The target is a pyridoxamine 5'-phosphate oxidase N-terminal domain-containing protein from Chloroflexota.

Target sequence: MWLGVFTMVQMTMKDIEVFLSEPRTATFATVSPNQIPQLTTVWFLYDQKIFYFGIERSSVKYKNIKKNSNIAACIDGDFPDSRTLVVYGKAELIEVETPESEKIQWELIVKYHETEQQARDYQNVILTDLDLVLIKLEPTKIIAMDFNKNNLK

Starting binder: SPRELITKIAKKSGGDPRVDELLRELAAMAHDPRVTRKQVLAVADEIIAINPDLRKEAVKLAHAIRGPDQ

Folding the sequences together gives this model.
Amino acid sequence: MWLGVFTMVQMTMKDIEVFLSEPRTATFATVSPNQIPQLTTVWFLYDQKIFYFGIERSSVKYKNIKKNSNIAACIDGDFPDSRTLVVYGKAELIEVETPESEKIQWELIVKYHETEQQARDYQNVILTDLDLVLIKLEPTKIIAMDFNKNNLK
Amino acid sequence: SPRELITKIAKKSGGDPRVDELLRELAAMAHDPRVTRKQVLAVADEIIAINPDLRKEAVKLAHAIRGPDQ
Repeated sequence: MWLGVFTMVQMTMKDIEVFLSEPRTATFATVSPNQIPQLTTVWFLYDQKIFYFGIERSSVKYKNIKKNSNIAACIDGDFPDSRTLVVYGKAELIEVETPESEKIQWELIVKYHETEQQARDYQNVILTDLDLVLIKLEPTKIIAMDFNKNNLK
Repeated sequence: SPRELITKIAKKSGGDPRVDELLRELAAMAHDPRVTRKQVLAVADEIIAINPDLRKEAVKLAHAIRGPDQ
């Protein structure tokens, strides 16, 4: 009943696109070989109903995904924004080595910077020291809820 | 580390008092959980505007204070 007593409104696809276009962080979930959930904070890009994440090849996230490709992510609004989106699916690992994958990585970087120069600085100074892999997530389920009272339908 | 990068920038700037003030601001920001990444990057941009030769170190310092993997 916490959901059944409180009116909650599913976000429309347009509402989801606007919400995910903002430079929010996601809580990203993988499952270890010991079946223990691992949570980390990541940046993401949402484009044409697909989620993309950038991770380091040396990360625990990468090792977990190699053994169990089931992932989830949760994106919350900043208080007092009470929107919440949870996405589930299987991770596809993509090497950043083609024009298409490089474009996705660039768009992800640009999303989280105020200026193009800041994005170029991040790419040229920070990313040159990292070995990044993209995760492509085609959602099998999205749960997007809005608890703000002025959005009752 | 932020401390090592601050020391490196201070040395490389030759003690420029404008840069030293911005470094003190970044050091304080590193310990204030209310400071956003946008605010940290803006201060790094001021350092770069004063002395473009500090770009690499200023960008690394900003990332060490508020990076995507935090």

All structures here are computed, and every effect on binding is a prediction drawn from the modelled interface, not a measurement.

## Mutant 1: D45T, I48A

Problem: In binder helix 3, D45 hydrogen-bonds to target Q118 near the like-charged target D121, which I48 grazes. How do D45T and I48A compare with the template, the best design so far?

Solution: The pair is predicted to be strongly deleterious. T45 only brushes Q118, A48 makes no lasting contact, and binder L41 loses its packing on Q118. Losing hold of Q118 probably outweighs any relief of charge repulsion.

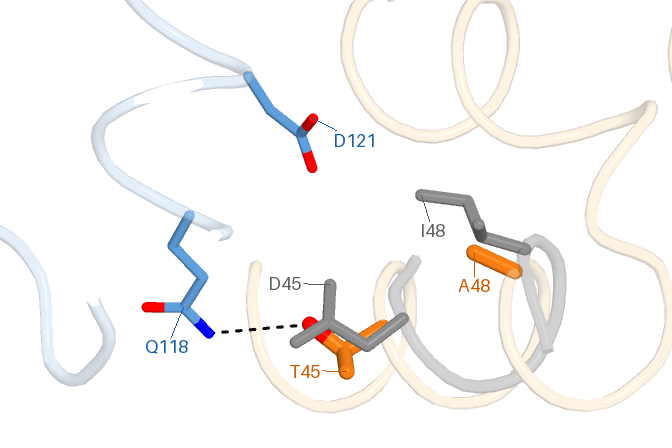
D45T and I48A beside target Q118 and D121, with old side chains gray, new ones orange and target residues blue. In every panel, a dashed line is a polar contact in that particular model; the text goes by what most predictions agree on, which may be fewer bonds.

## Mutant 2: R37F, K56M, P68R

Problem: Binder R37 rests on target W43 and H113, hydrogen-bonding to H113 and the Y112 backbone. Binder K56 grazes target V125, and binder P68 lies against target W43 and Y122. What do R37F, K56M and P68R do?

Solution: They are predicted to be strongly deleterious. F37 keeps the packing but neither hydrogen bond, M56 still only grazes V125, and R68 retains W43 alone. The lost hydrogen bonds are a plausible cause.

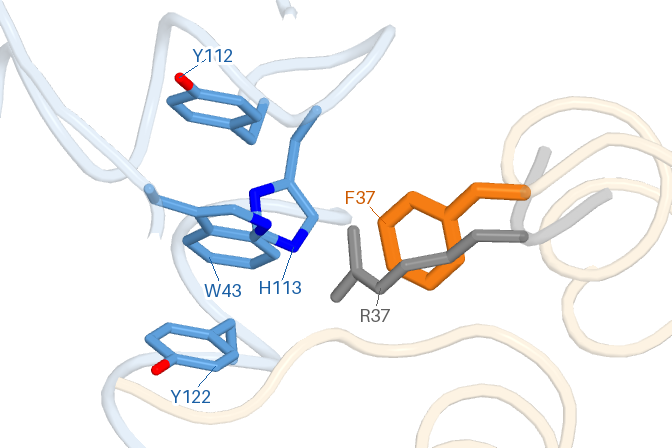
R37F with target W43, Y112, H113 and Y122.

## Mutant 3: A42R, K56V

Problem: Binder A42, in helix 3, has no stable contact, and binder K56, in helix 4, skims target V125. What follows from A42R and K56V?

Solution: This mutant is predicted to be beneficial and becomes the template. R42 forms a salt bridge with target E114, and V56 packs against V125. Either the charge pairing or the nonpolar contact could explain the gain.

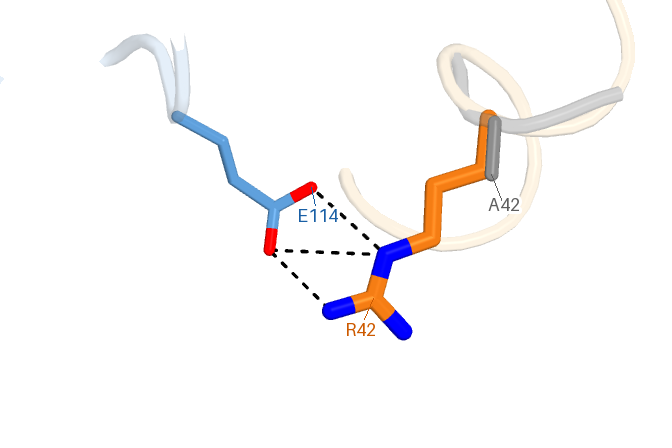
A42R with target E114.

## Mutant 4: R55M, V59L

Problem: In binder helix 4, R55 packs and forms a salt bridge with target D121, while V59 nestles against target D121, V125 and I126. How do R55M and V59L fare?

Solution: The change is predicted to be strongly deleterious. The binder cannot be placed reliably, so its new contacts are unknown. Methionine cannot form the salt bridge and leucine may crowd the site, but these effects cannot be separated.

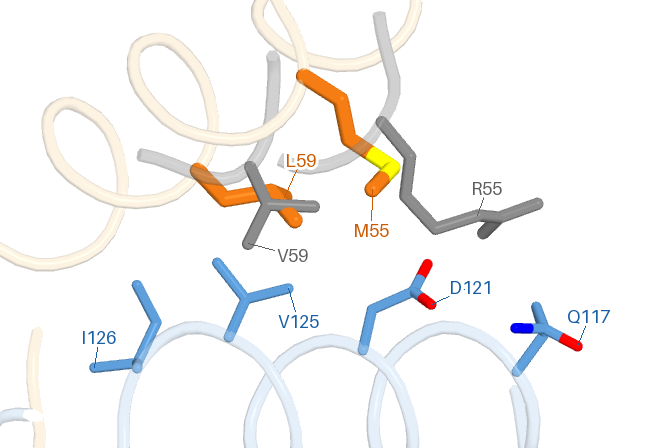
R55M and V59L with target Q117, D121, V125 and I126.

## Mutant 5: K60V, H63E

Problem: Further along helix 4, binder K60 leans on target V125, and binder H63 on target Y122 and I126. What is the effect of K60V and H63E?

Solution: Together they are predicted to be deleterious. V60 only skims V125 and I126, while E63 keeps both neighbors. Valine may be too short, or a carboxylate may suit this largely nonpolar patch poorly.

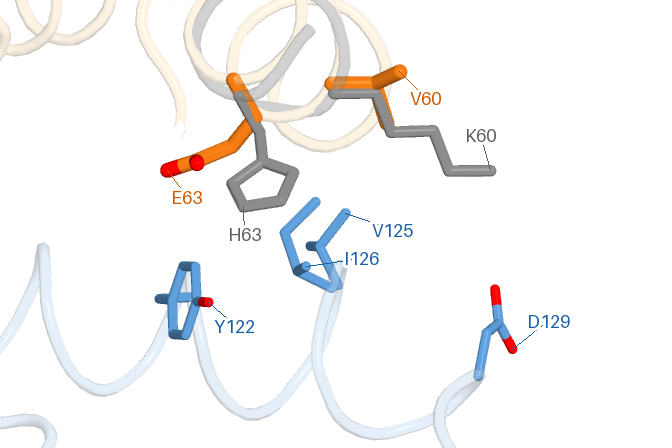
K60V and H63E with target Y122, V125, I126 and D129.

## Mutant 6: P68R, D69Y

Problem: In the binder's tail loop, P68 contacts target W43 and Y122, and D69 contacts target T41. What happens with P68R and D69Y?

Solution: The result is predicted to be neutral, and the template stays. R68 keeps W43, and Y69 just brushes it. Unless D69Y compensates, this suggests that P68R was not the main liability in mutant 2.

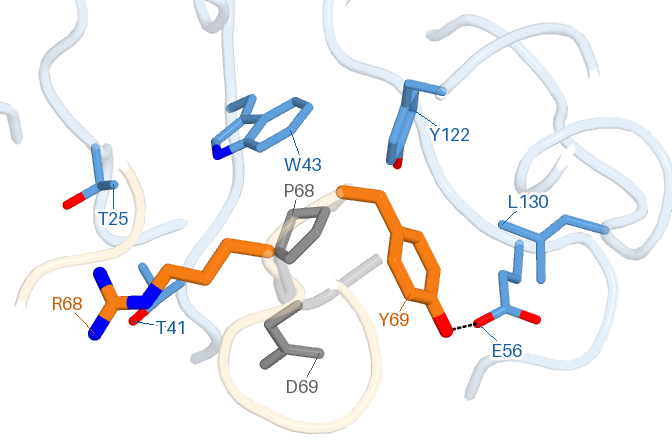
P68R and D69Y with target T41, W43 and Y122, the old binder overlaid on the new pose.

## Mutant 7: R37Y, K38R

Problem: Binder R37 packs on target W43 and H113, with hydrogen bonds to H113 and the Y112 backbone. Binder K38 makes a salt bridge with target E114. How do R37Y and K38R compare?

Solution: They are predicted to be beneficial and are carried forward. Y37 keeps the packing and the H113 bond, plausibly because it offers both a ring and a hydroxyl. R38 lies against E114 and hydrogen-bonds to the target K111 backbone. The tail shifts too: binder P68 trades target Y122 for V42, and binder D69 gains packing on target T40 and a backbone bond with T41. Neither edit can be credited alone.

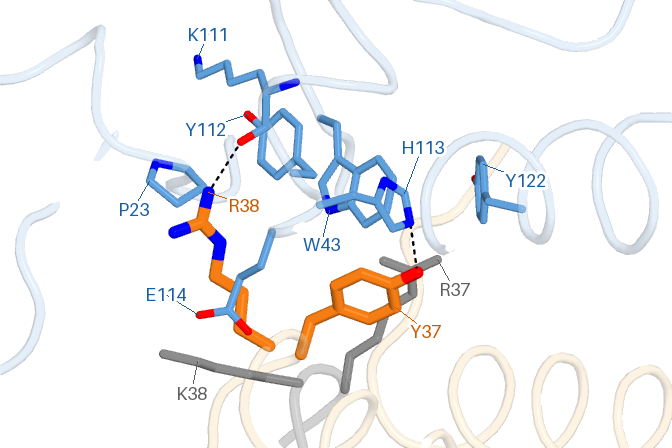
R37Y and K38R with target W43, K111, H113 and E114.

## Mutant 8: V35A, Q70H

Problem: Binder loop residue V35 makes no lasting contact. The binder's last residue, Q70, hydrogen-bonds to target Y122 and, through its backbone, K61, and packs on target L130. What do V35A and Q70H change?

Solution: They are predicted to be neutral and are not kept. A35 also lacks contacts. H70 preserves glutamine's interactions, adding packing on target L132 and a backbone bond with target E56, to no evident advantage.

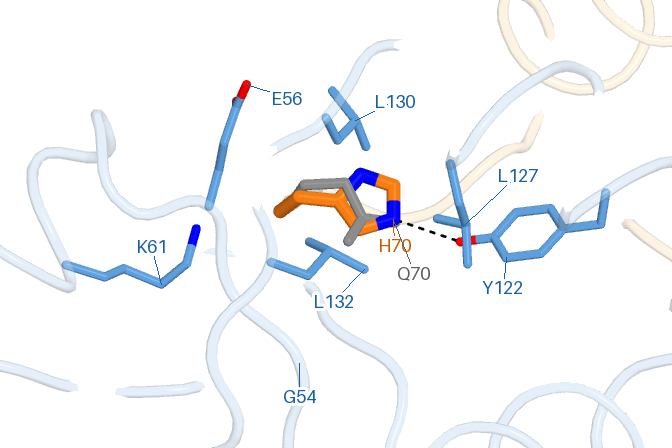
Q70H with target E56, K61, Y122, L130 and L132.

## Mutant 9: P2V, Q70H

Problem: Binder P2, in helix 1, has no stable target contact, while binder Q70 engages target K61, Y122 and L130. What about P2V with Q70H?

Solution: This pairing is also predicted to be neutral, leaving the template unchanged. V2 gains no contact, and H70 behaves as in mutant 8. Histidine and glutamine seem roughly interchangeable here.

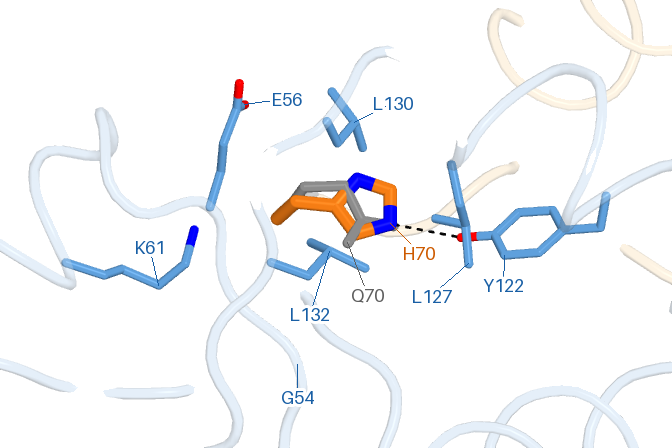
Q70H among target K61, Y122, L130 and L132.

## Mutant 10: R38P, K60R, D69G

Problem: Binder R38 touches target E114 and bonds to the K111 backbone, and binder K60 rests on target V125. Binder D69 packs on target T40, pairs backbones with T41 and forms a salt bridge with K61. How do R38P, K60R and D69G fare?

Solution: The trio is predicted to be deleterious. R60 adds a salt bridge with target D129, but P38 loses the K111 bond and G69 only grazes T41. Binder P68 lets go of target V42, and binder Q70 of target Y122 and L130. Glycine may loosen the tail, and proline may disturb helix 3.

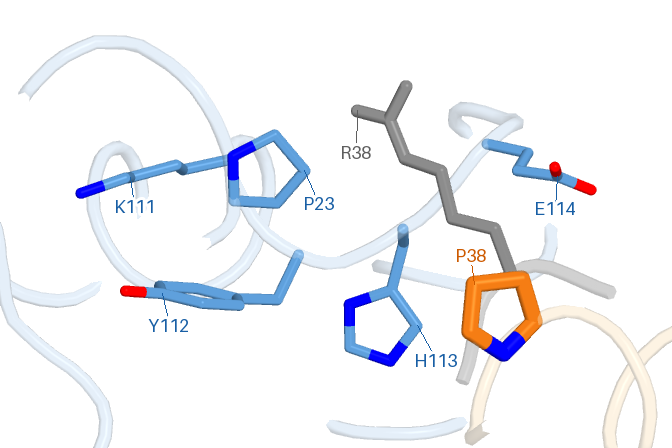
R38P with target K111, H113 and E114.

## Mutant 11: D69L, Q70E

Problem: Binder D69 holds target T40, T41 and K61, and binder Q70 holds target K61, Y122 and L130. What results from D69L and Q70E?

Solution: The edits are predicted to be deleterious. L69 retains only T40. E70 keeps Y122 and L130 and reaches target E56 and L132, but neither residue now bonds to K61, and binder P68 leaves target V42. The lost links to K61 and T41 may be responsible.

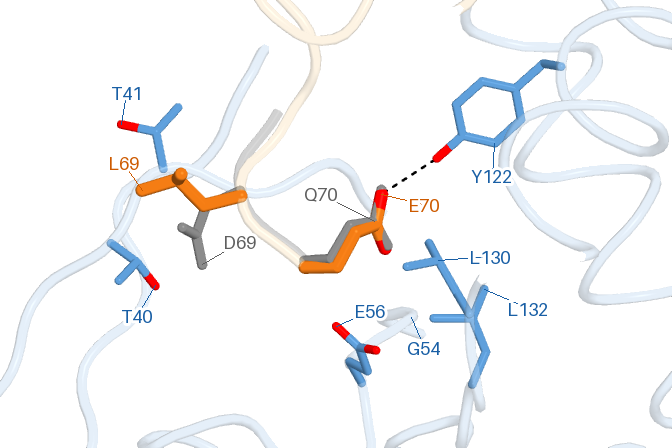
D69L and Q70E with target T40, T41, E56, Y122 and L130.

## Mutant 12: V35A, L41A, Q70H

Problem: Binder V35 has no steady partner, binder L41 in helix 3 packs on target Q118, and binder Q70 meets target K61, Y122 and L130. What do V35A, L41A and Q70H do together?

Solution: The combination is predicted to be beneficial, and all three edits enter the template. A35 remains free, while the A41 backbone hydrogen-bonds to Q118. H70 adds target L127, binder R34 reaches target F79, and binder H63 bonds to Y122. Only L41A distinguishes this from mutant 8, so it accounts for the gain in this setting, perhaps by letting helix 3 settle closer.

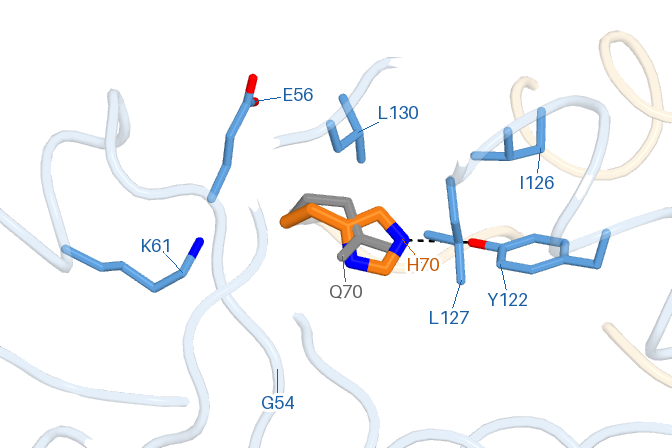
Q70H with target K61, Y122, L127 and L130.

## Mutant 13: R42Y, K60L

Problem: Binder R42 packs and forms a salt bridge with target E114, and binder K60 lies on target V125. What is the effect of R42Y and K60L?

Solution: This mutant is predicted to be deleterious. L60 keeps V125, but Y42 only skims E114 and target Q118, and binder A41 loses its Q118 bond. The missing salt bridge is a likely contributor.

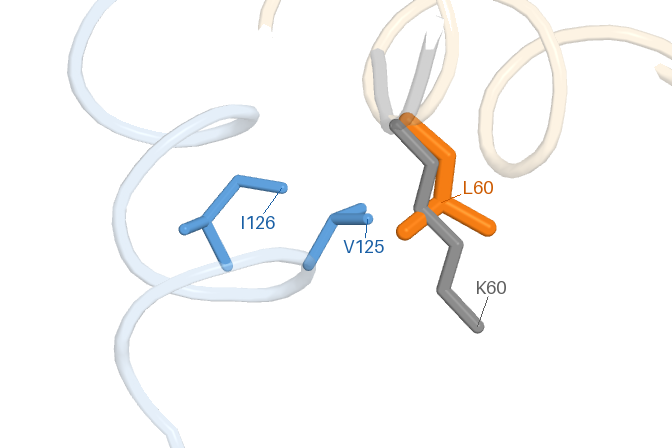
K60L with target V125 and I126.

## Mutant 14: Y37F, A41V, V56N

Problem: Binder Y37 packs on target W43 and H113 and hydrogen-bonds to H113. Binder A41 bonds to target Q118, and binder V56 touches target V125. How do Y37F, A41V and V56N compare?

Solution: They are predicted to be deleterious. All three keep their neighbors, and binder K60 gains target I126, but the H113 and Q118 bonds disappear. Binder R34 also loses target F79, and binder H63 its bond to target Y122. Removing the hydroxyl and enlarging position 41 may both hurt.

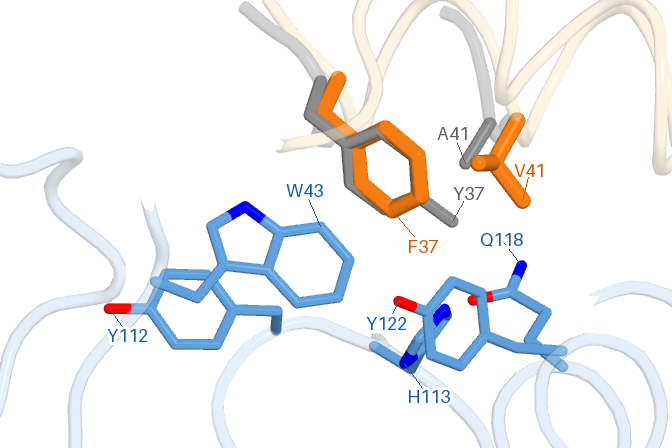
Y37F and A41V with target W43, H113 and Q118.

## Mutant 15: A41N, P68W, D69T

Problem: Binder A41 bonds to target Q118, binder P68 sits on target V42 and W43, and binder D69 engages target T40, T41 and K61. What follows from A41N, P68W and D69T?

Solution: The set is predicted to be strongly deleterious. N41 merely packs on Q118. W68 contacts T41 and W43, with a backbone bond to W43, while T69 abandons aspartate's partners for W43 and target Y122. The new contacts that binder residues 34, 63 and 70 gained in mutant 12 vanish. Added bulk probably displaces the binder.

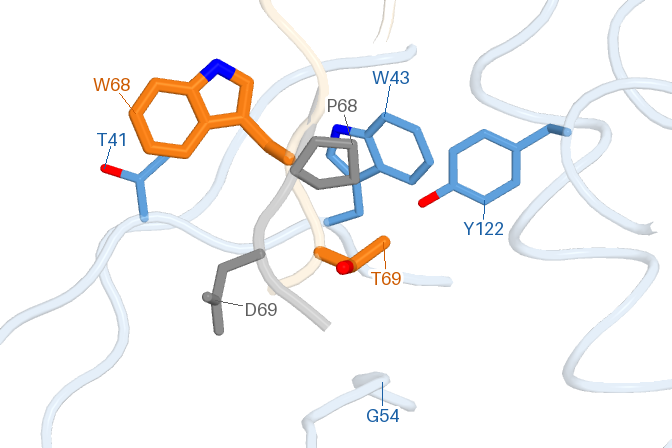
P68W and D69T with target T41, W43 and Y122, the old binder overlaid on the new pose.

## Mutant 16: R38L, K60Y, D69Q

Problem: Binder R38 now forms a salt bridge with target E114, and binder K60 touches target V125. Binder D69 contacts target T40 and T41 and has a salt bridge to K61. What do R38L, K60Y and D69Q do?

Solution: They are predicted to be deleterious. L38 turns to target P23 and H113, and binder A41 loses its bond to target Q118. Y60 adds target I126 and a bond to the V125 backbone, while Q69 gains hydrogen bonds to T41 and K61. These additions apparently cannot replace the lost salt bridges.

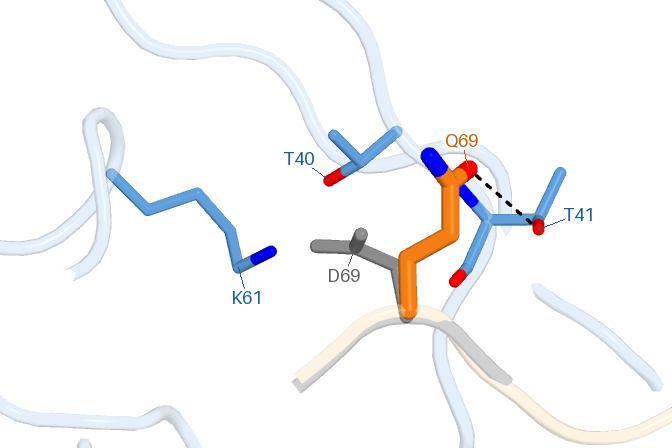
D69Q with target T40, T41 and K61.

## Mutant 17: Y37L, H70N

Problem: Binder Y37 engages target W43 and H113. Binder H70 bonds to target K61 and Y122 and packs on L127 and L130. How do Y37L and H70N fare?

Solution: The pair is predicted to be deleterious. L37 keeps only W43, and N70 keeps only L130 while pairing backbones with target E56. Binder D69 gains a backbone bond to K61, but binder R34 loses target F79, and binder A41 and H63 lose their hydrogen bonds. Both replacements may be too short to reach their predecessors' polar partners.

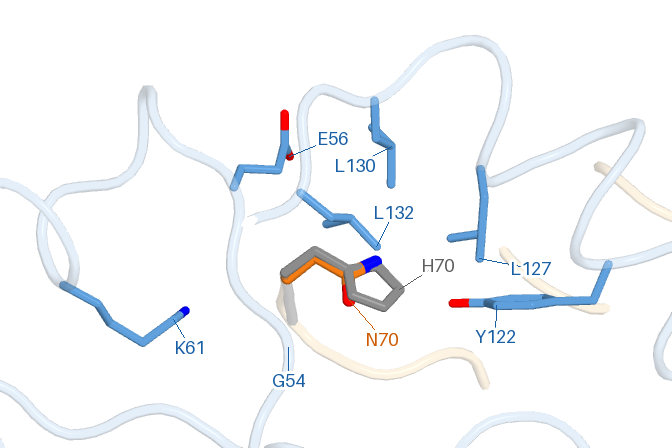
H70N with target E56, K61, Y122, L127 and L130.

## The resulting design

Mutant 12 is the best overall, carrying V35A, R37Y, K38R, L41A, A42R, K56V and Q70H. Its modelled interface is confident, and it is predicted to be a large improvement on the start.

Final binder: SPRELITKIAKKSGGDPRVDELLRELAAMAHDPRATYRQVARVADEIIAINPDLRVEAVKLAHAIRGPDH

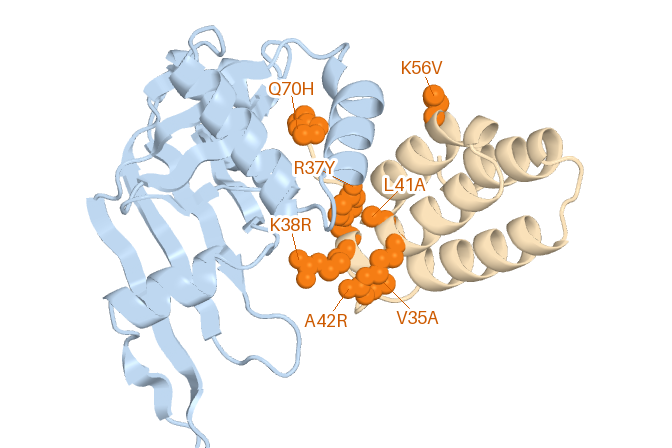
The final complex, with the target pale blue, the binder pale orange and side chains that differ from the start as orange spheres.

## What this target wants

In binder helix 3, the predictions favor a residue at 37 that both packs on target W43 and H113 and hydrogen-bonds to H113, as tyrosine does. They favor positive charges at binder 38 and 42 facing target E114, with a small alanine at 41 and aspartate at 45 engaging target Q118.

In helix 4, they favor keeping binder R55 opposite target D121, with binder V56, V59, K60 and H63 covering target Y122, V125 and I126. In the tail, they favor proline at 68 by target V42 and W43, aspartate at 69 by target T41 and K61, and histidine or glutamine at 70 by target Y122 and L130.

The changes to avoid, inferred mostly from combined edits, are purely nonpolar residues at binder 37, extra bulk at 41, loss of the salt bridges, and tail edits that break the final template's pairing with target T41 and K61.